# Redesigning a minibinder for a peptidase C51 domain-containing protein

The target was a peptidase C51 domain-containing protein.

Target sequence: MMHDKAAEYIGINAERKRGLMNYYNENCARFVKPSRRYYIKDGDNWCAMFTSVIANMYGLSPDQFPYEVSVGEQVKLARQMGIYTANMELAKPDDLIIFDWQGVNGWPDHVGFIKEIKNGVITTIEGNYKGTVGGRIIAMNSKFINGVIRL

Starting minibinder: NNLSFEQQLQMMGAAMQALPDLQKEYKLSDEEARQLEESVGDAVMEMFEQNGGPEQVEAEFERLMERSDFSDEKKEKFRAIFRRMKEFARKRLQ

Predicted starting complex, target first:
């Protein structure tokens, strides 16, 4: 499962984070269309980069996974691919859960892997959670959930 | 406190699912609701990591409030809401 691969990185330090950024730039950035291609730098938000790195290490092609560094652009690409849904009843482990914590602009701002859905709550594994790879528990009916990308 | 692991999960799930309604009831801003949801989720996660129970969720939530930069007013509001969430959790088991 991709979320098991992601879990191997829980608690990484800054050096290992830079290693993931280097991996993205070398192996994932080339899948982004030239007009959007961006090489991630230390200090950038990196949750979407993390999902792309894990998906690439797991072996997903760009036909299967929306490679991106921007959460909003990742969701736009997923919509074009026909794999985005706001219907949380369709969510499953290994899907990407999309958050909009700001709520005001309607532009999603965070992404992670679903590890488990049980008893009305979702457990996640996320890049850039409190500066590292970590997880949270969130209610399935939370207003801050934008939707999921079905993988 | 002889709650099964499954009953504990049901309690925590019910408590967490009450947050949207409690945001409306207590007129929390979206920022306050985010802060509360994160704090409760962290406390629940800590309970599971330590194989604890509901009492450890409460203890961890209080520790997070004491260590936070939240104003005393915000802490008291969050504590009141947390008590309401515990009521929802308890009713779920009845």

Nothing was measured in a lab, and every structure and outcome here came from computational prediction.

## Q17->A

Q17, on the binder's first helix, rested against the target's G120 and N141, and its backbone hydrogen-bonded to N141. With alanine in its place, computed binding went down.

The backbone bond survived, but the packing against both target residues disappeared. Alanine was probably too short to cover these loop residues. The starting design remained the current lead.

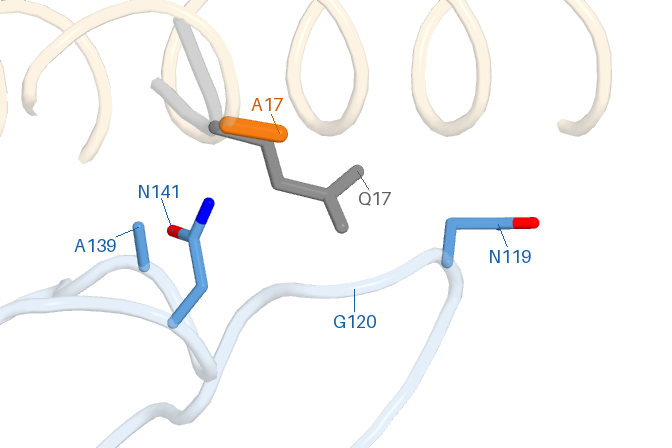
Q17->A near the target's N119, G120 and N141, with the old side chain in gray, the new one in orange and target residues in blue. These views use one predicted model apiece and draw its polar contacts as dashes; the text follows the consensus of the predictions, so the two can differ.

## R34->Y + M45->E

This variant changed two residues on the binder's second helix. R34 lay against the target's W101 and F144, while M45 covered its G135, R136 and I137. Computed binding fell sharply.

The binder could not be placed reliably, leaving no new contacts to interpret. Tyrosine may have fitted the aromatic pair less well than flexible arginine, or glutamate's charge may have sat too near the nonpolar I137. Neither replacement was kept.

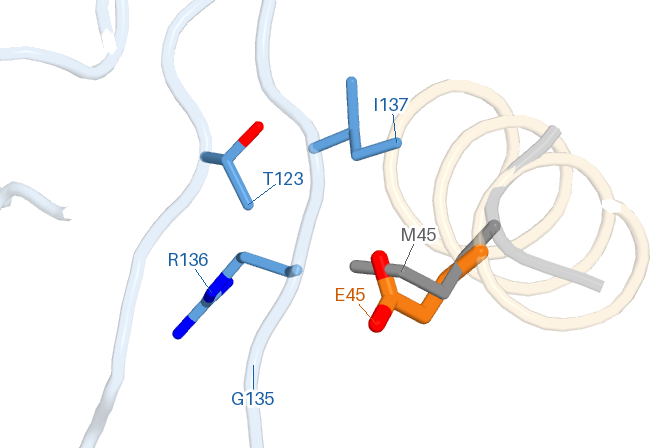
M45->E beside the target's G135, R136 and I137.

## Q17->S + A33->K

Serine replaced the binder's Q17, which touched the target's G120 and N141, and lysine replaced A33, which sat against the target's F144. The result was a large drop in computed binding.

The predicted arrangement of the two proteins became uncertain. Serine may have lacked reach, as alanine seemed to, and lysine may have crowded F144, but their effects could not be separated.

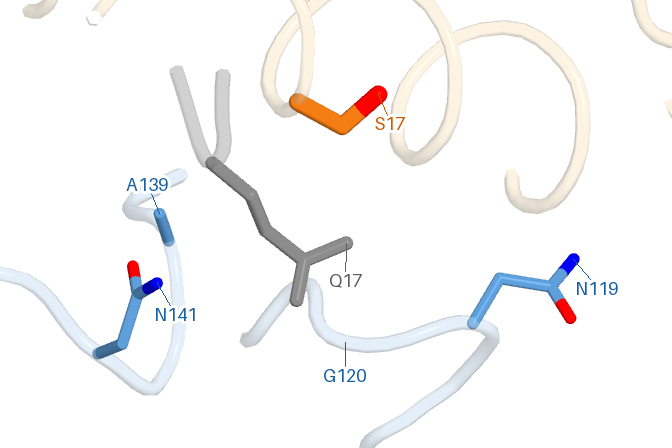
Q17->S with the target's N119, G120, A139 and N141.

## Q17->I

Isoleucine was tried alone at binder position 17, where glutamine met the target's G120 and N141. Computed binding went down steeply, and the starting design stayed in the lead.

No dependable binding geometry emerged. Isoleucine branches close to the backbone and has no polar tip, so it plausibly suited these loops less well than slender glutamine.

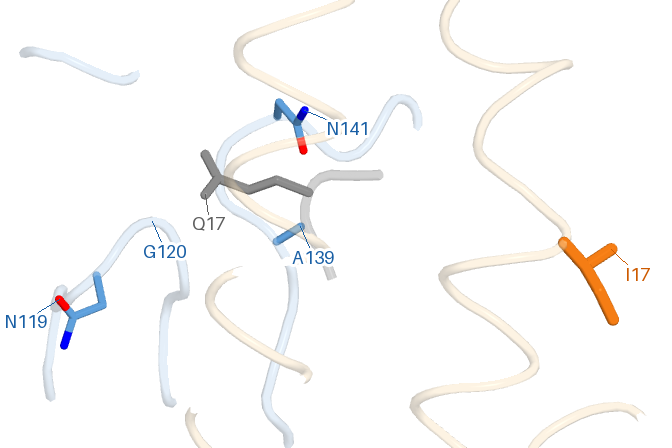
Q17->I laid onto the earlier design's pose, near the target's N119, G120 and N141.

## A33->K + M45->Y

Both replacements added bulk to the binder, at A33 next to the target's F144 and at M45 along the target's G135 to I137. Together they sent computed binding far down.

The binder's position was too uncertain to reveal contacts. Both variants carrying K33 had now fared badly, which suggested little room beside F144, although each included another replacement that could have been responsible.

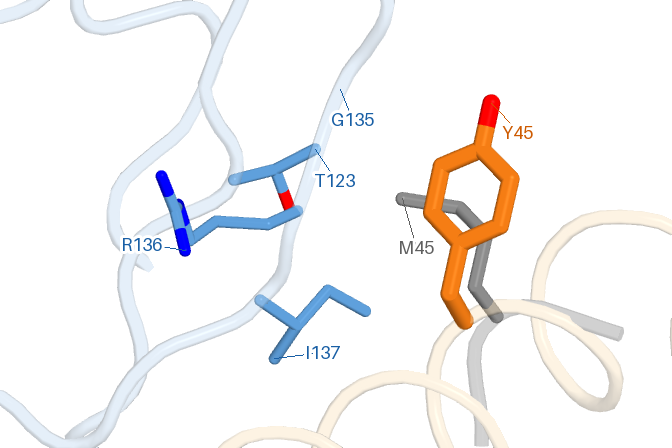
M45->Y alongside the target's G135, R136 and I137.

## D30->N

The binder's D30 formed a salt bridge with the target's K143. Asparagine has nearly the same shape but no charge. Computed binding went up, and this variant became the current lead.

N30 hydrogen-bonded to both K143 and the backbone of the target's Q102. Unlike aspartate, asparagine has a side chain that can donate hydrogen bonds as well as accept them, which probably helped it link the two loops.

Elsewhere, the binder's Q17 gained a hydrogen bond to the backbone of the target's N119, while its L9 lost contact with N119. Binder residue E37 shifted its packing from the target's I138 to F144.

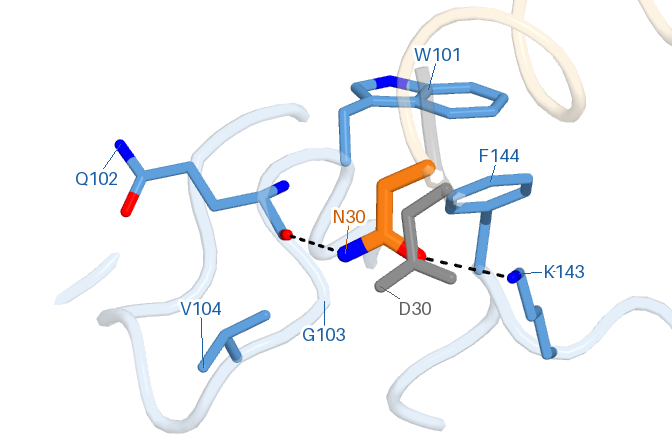
D30->N among the target's W101, Q102, K143 and F144.

## R34->E + E38->Y

In the new lead, the binder's R34 leaned on the target's W101 and F144, and its E38 formed a salt bridge with the target's K130. Replacing them with glutamate and tyrosine brought computed binding down a long way.

The prediction offered no trustworthy pose. Tyrosine could not preserve a salt bridge, and glutamate is generally a poorer partner than arginine for aromatic faces, so either change may have hurt.

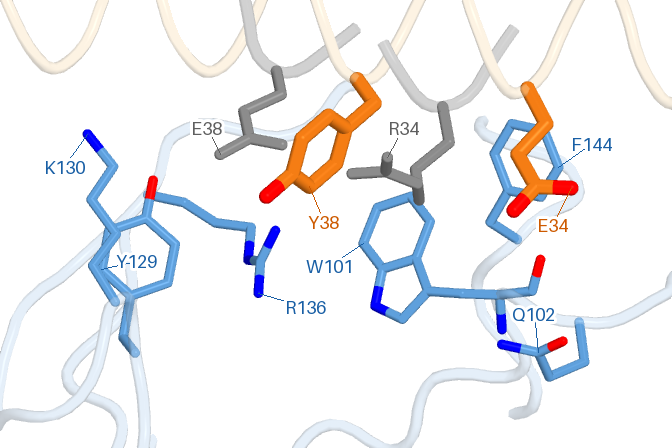
R34->E + E38->Y with the target's W101, Y129, K130 and F144.

## Q17->E + P20->E

This variant put two negative charges on the binder's first helix. Q17 had touched the target's N119, G120 and N141, and P20 had rested on N141. Computed binding dropped heavily.

E20 reached the target's N141, S142 and K143 and hydrogen-bonded to the K143 backbone, but E17 only grazed N141. The binder's M16 also traded the target's I137 for A139. Glutamate cannot donate the hydrogen bond that glutamine gave to N119, and the losses at position 17 may have outweighed the new contacts.

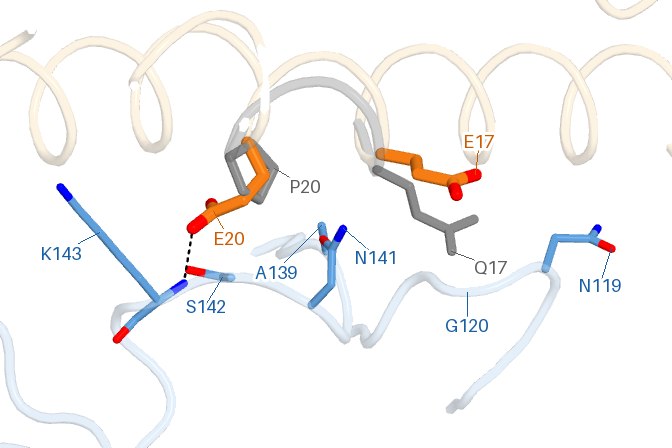
Q17->E + P20->E near the target's N119, G120, N141, S142 and K143.

## Q50->N

Q50, on the binder's second helix, had no consistent contact with the target. Shortening it to asparagine left computed binding essentially unchanged, and the replacement was not carried forward.

N50 found no lasting partner either, which probably explained the indifference. The binder's L9 lost its contact with the target's K118 at no evident cost.

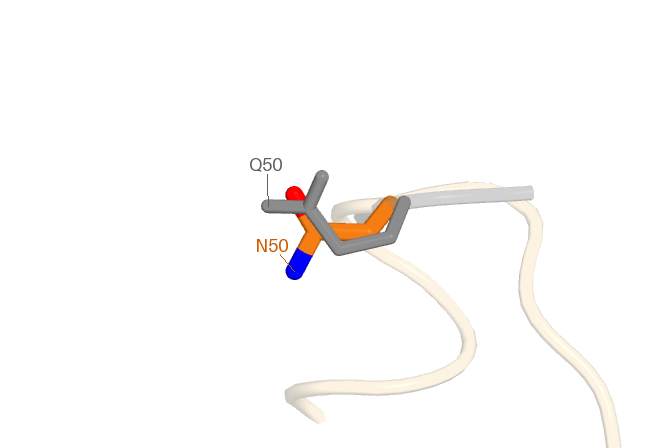
Q50->N, with no target residue close enough to be drawn.

## D42->Y

The binder's D42 made a hydrogen bond to the target's Y129 and a salt bridge to its K130. When tyrosine took over, computed binding went down.

Y42 merely brushed K130, and the binder's Q17 lost its bond to the target's N119. A compact carboxylate apparently served Y129 and K130 in a way that a large neutral ring could not.

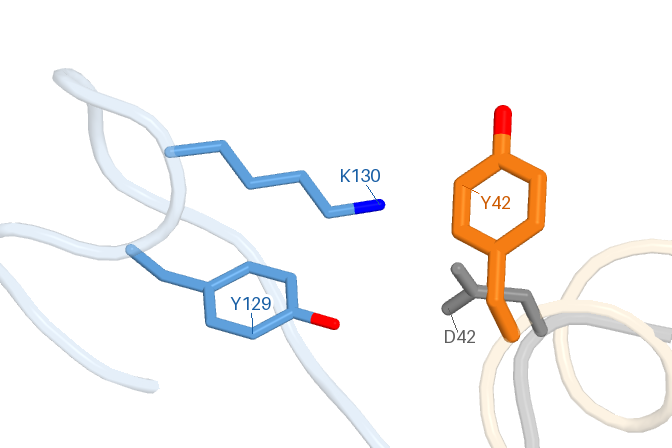
D42->Y next to the target's Y129 and K130.

## Q23->N + E37->L

The binder's Q23 only skimmed the target's K143, whereas its E37 hydrogen-bonded to the target's S142 and lay against F144. This pair of replacements produced a steep fall in computed binding.

N23 had no stable contact, and L37 settled against the target's W101 and I138. On the binder, N30 and E38 gained packing, but M16 lost the target's V121 and I138, and Q17 lost its bond to N119. Leucine's inability to hydrogen-bond to S142 was a plausible cause, though it was not tested alone.

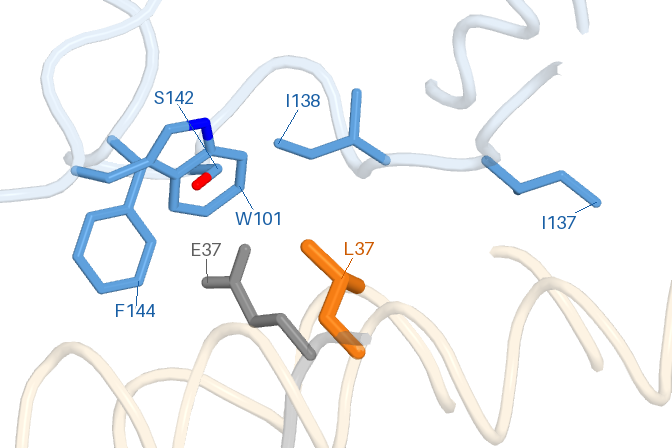
E37->L among the target's W101, I138, S142 and F144.

## L9->F + E37->A

Phenylalanine replaced the binder's L9, which touched the target's K118, and alanine replaced E37, the partner of the target's S142 and F144. Computed binding ended up far below that of the current lead.

F9 met the target's V121, while A37 held no steady contact. The binder's E38 gained contacts with the target's Y129, K130 and R136, but M16 came away from V121, I137 and I138. Both variants lacking E37 had disturbed M16, hinting that the glutamate helped seat the binder. Here F9 may also have competed for V121.

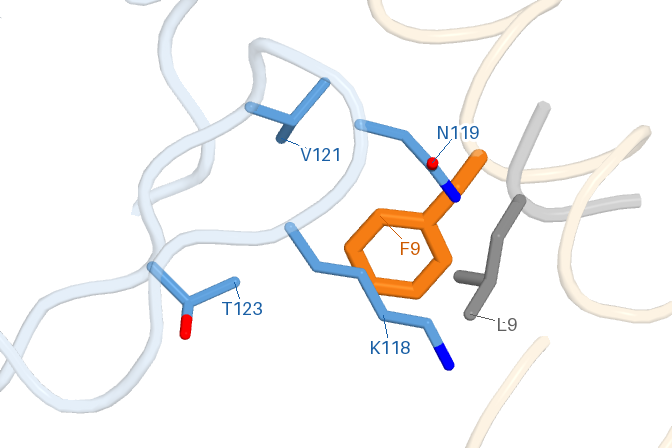
L9->F near the target's K118, N119 and V121.

## E6->S + Q17->E

The binder's E6 formed a salt bridge with the target's K118, and Q17 engaged the target's N119, G120 and N141. With serine and glutamate in their places, computed binding went down sharply.

No reliable complex was predicted. Serine could not keep the salt bridge, nor glutamate the bond to the N119 backbone, so the first helix may have lost two holds at once.

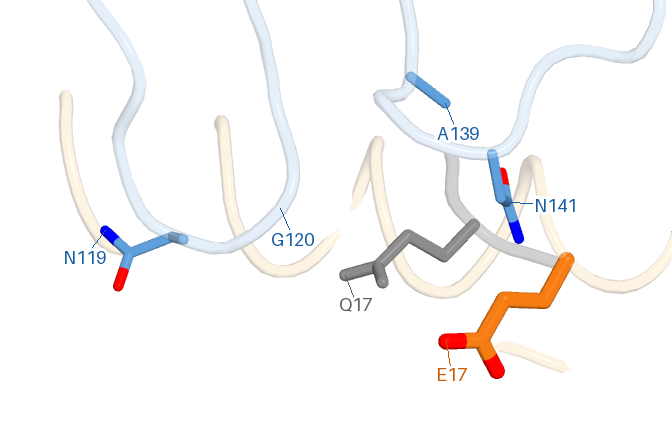
Q17->E beside the target's N119, G120 and N141.

## E6->K + D42->F

This variant removed two acidic binder residues: E6, paired with the target's K118, and D42, paired with its Y129 and K130. Computed binding declined, leaving the D30->N design in the lead.

K6 found no regular partner, and the binder's L9 also lost K118. F42 lay against K130 but made neither of aspartate's polar interactions. As with tyrosine, a ring seemed a poor exchange at position 42, although repulsion between K6 and K118 could have contributed.

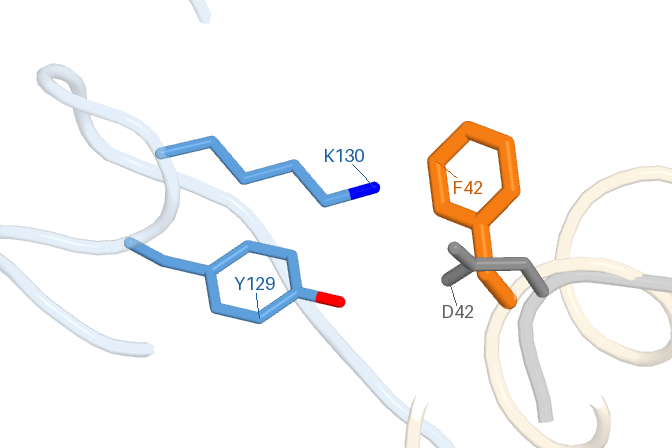
D42->F with the target's Y129 and K130.

## Q23->E + M45->R

In the current lead, the binder's Q23 lightly touched the target's K143, and M45 rested on the target's R136 and I137. With glutamate and arginine at these positions, computed binding rose. The variant became the current lead, with N30 retained.

R45 kept the contact with I137 and hydrogen-bonded to the backbone of the target's G135, despite sitting near the positive charge of its K130. The binder's E38 gained packing against K130, while E23 still only brushed K143.

Arginine's long stem probably stood in for methionine while its tip added a polar bond. E23 may also have felt some attraction to K143, so the gain could be credited only to the pair.

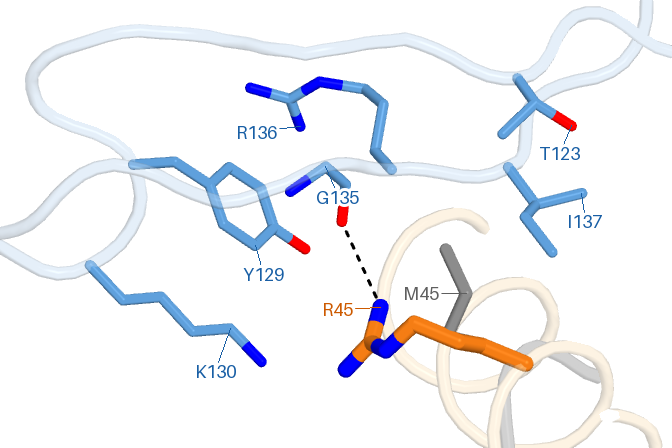
M45->R among the target's K130, G135, R136 and I137.

## Q10->E + Q17->I

The binder's Q10 made marginal contact with the target's N119, while Q17 bonded to N119 and N141 and lay against G120. Changing them to glutamate and isoleucine drove computed binding far down, and neither was kept.

The binder's placement became uncertain. Isoleucine alone had done the same to the starting design, making it the likelier cause.

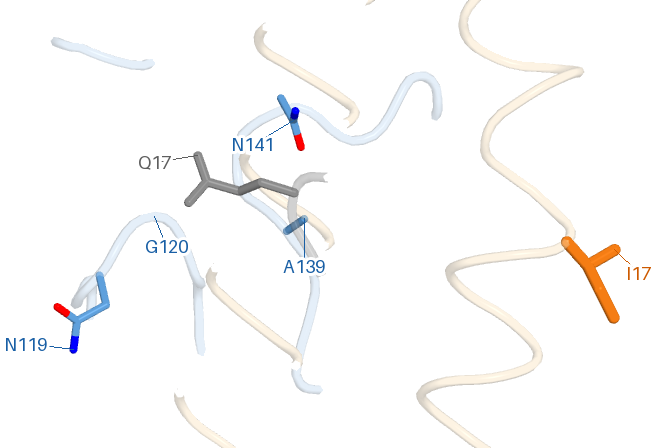
Q17->I laid onto the earlier design's pose, with the target's N119, G120, A139 and N141.

## The final design

The best design carried Q23->E + D30->N + M45->R, and its computed binding was far above that of the starting minibinder.

Final sequence: NNLSFEQQLQMMGAAMQALPDLEKEYKLSNEEARQLEESVGDAVREMFEQNGGPEQVEAEFERLMERSDFSDEKKEKFRAIFRRMKEFARKRLQ

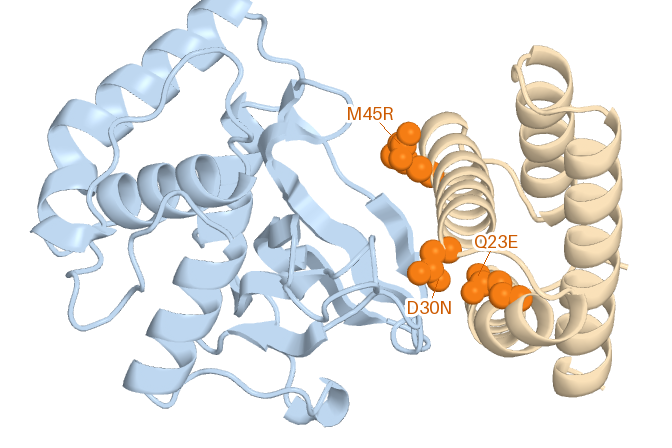
The whole final complex, with the target in pale blue, the binder in pale orange and the side chains that differ from the start as orange spheres.

## What this target wants from a binder

The final interface was predicted with confidence and used two binder helices. The binder's M16 covered the target's V121, I137 and I138, with V44 and F48 also on I137. These three binder residues were never replaced, so the case for hydrophobic side chains there rested on their contacts.

On the first helix, the predictions favored glutamine at 17, which fitted against the target's G120 and N141 and bonded to the N119 backbone. Alanine and isoleucine each lowered computed binding, as did the pairs containing serine or glutamate there. Nearby, the binder's P20 added packing on N141.

On the second helix, they favored asparagine over aspartate at 30, linking the target's Q102 and K143, the only gain traced to a single replacement. Aspartate at 42 suited the target's Y129 and K130 better than aromatic rings did. Arginine at 45, reaching the target's G135 and I137, was favored together with glutamate at 23.

Evidence from paired replacements was less direct, but supported keeping a small residue at 33 against the target's F144, arginine at 34 for W101 and F144, and glutamates at 37 and 38 for S142 and K130. Above all, the predictions argued against trading the well-placed polar side chains at 17, 37 and 42 for nonpolar or aromatic ones, even where that created new packing.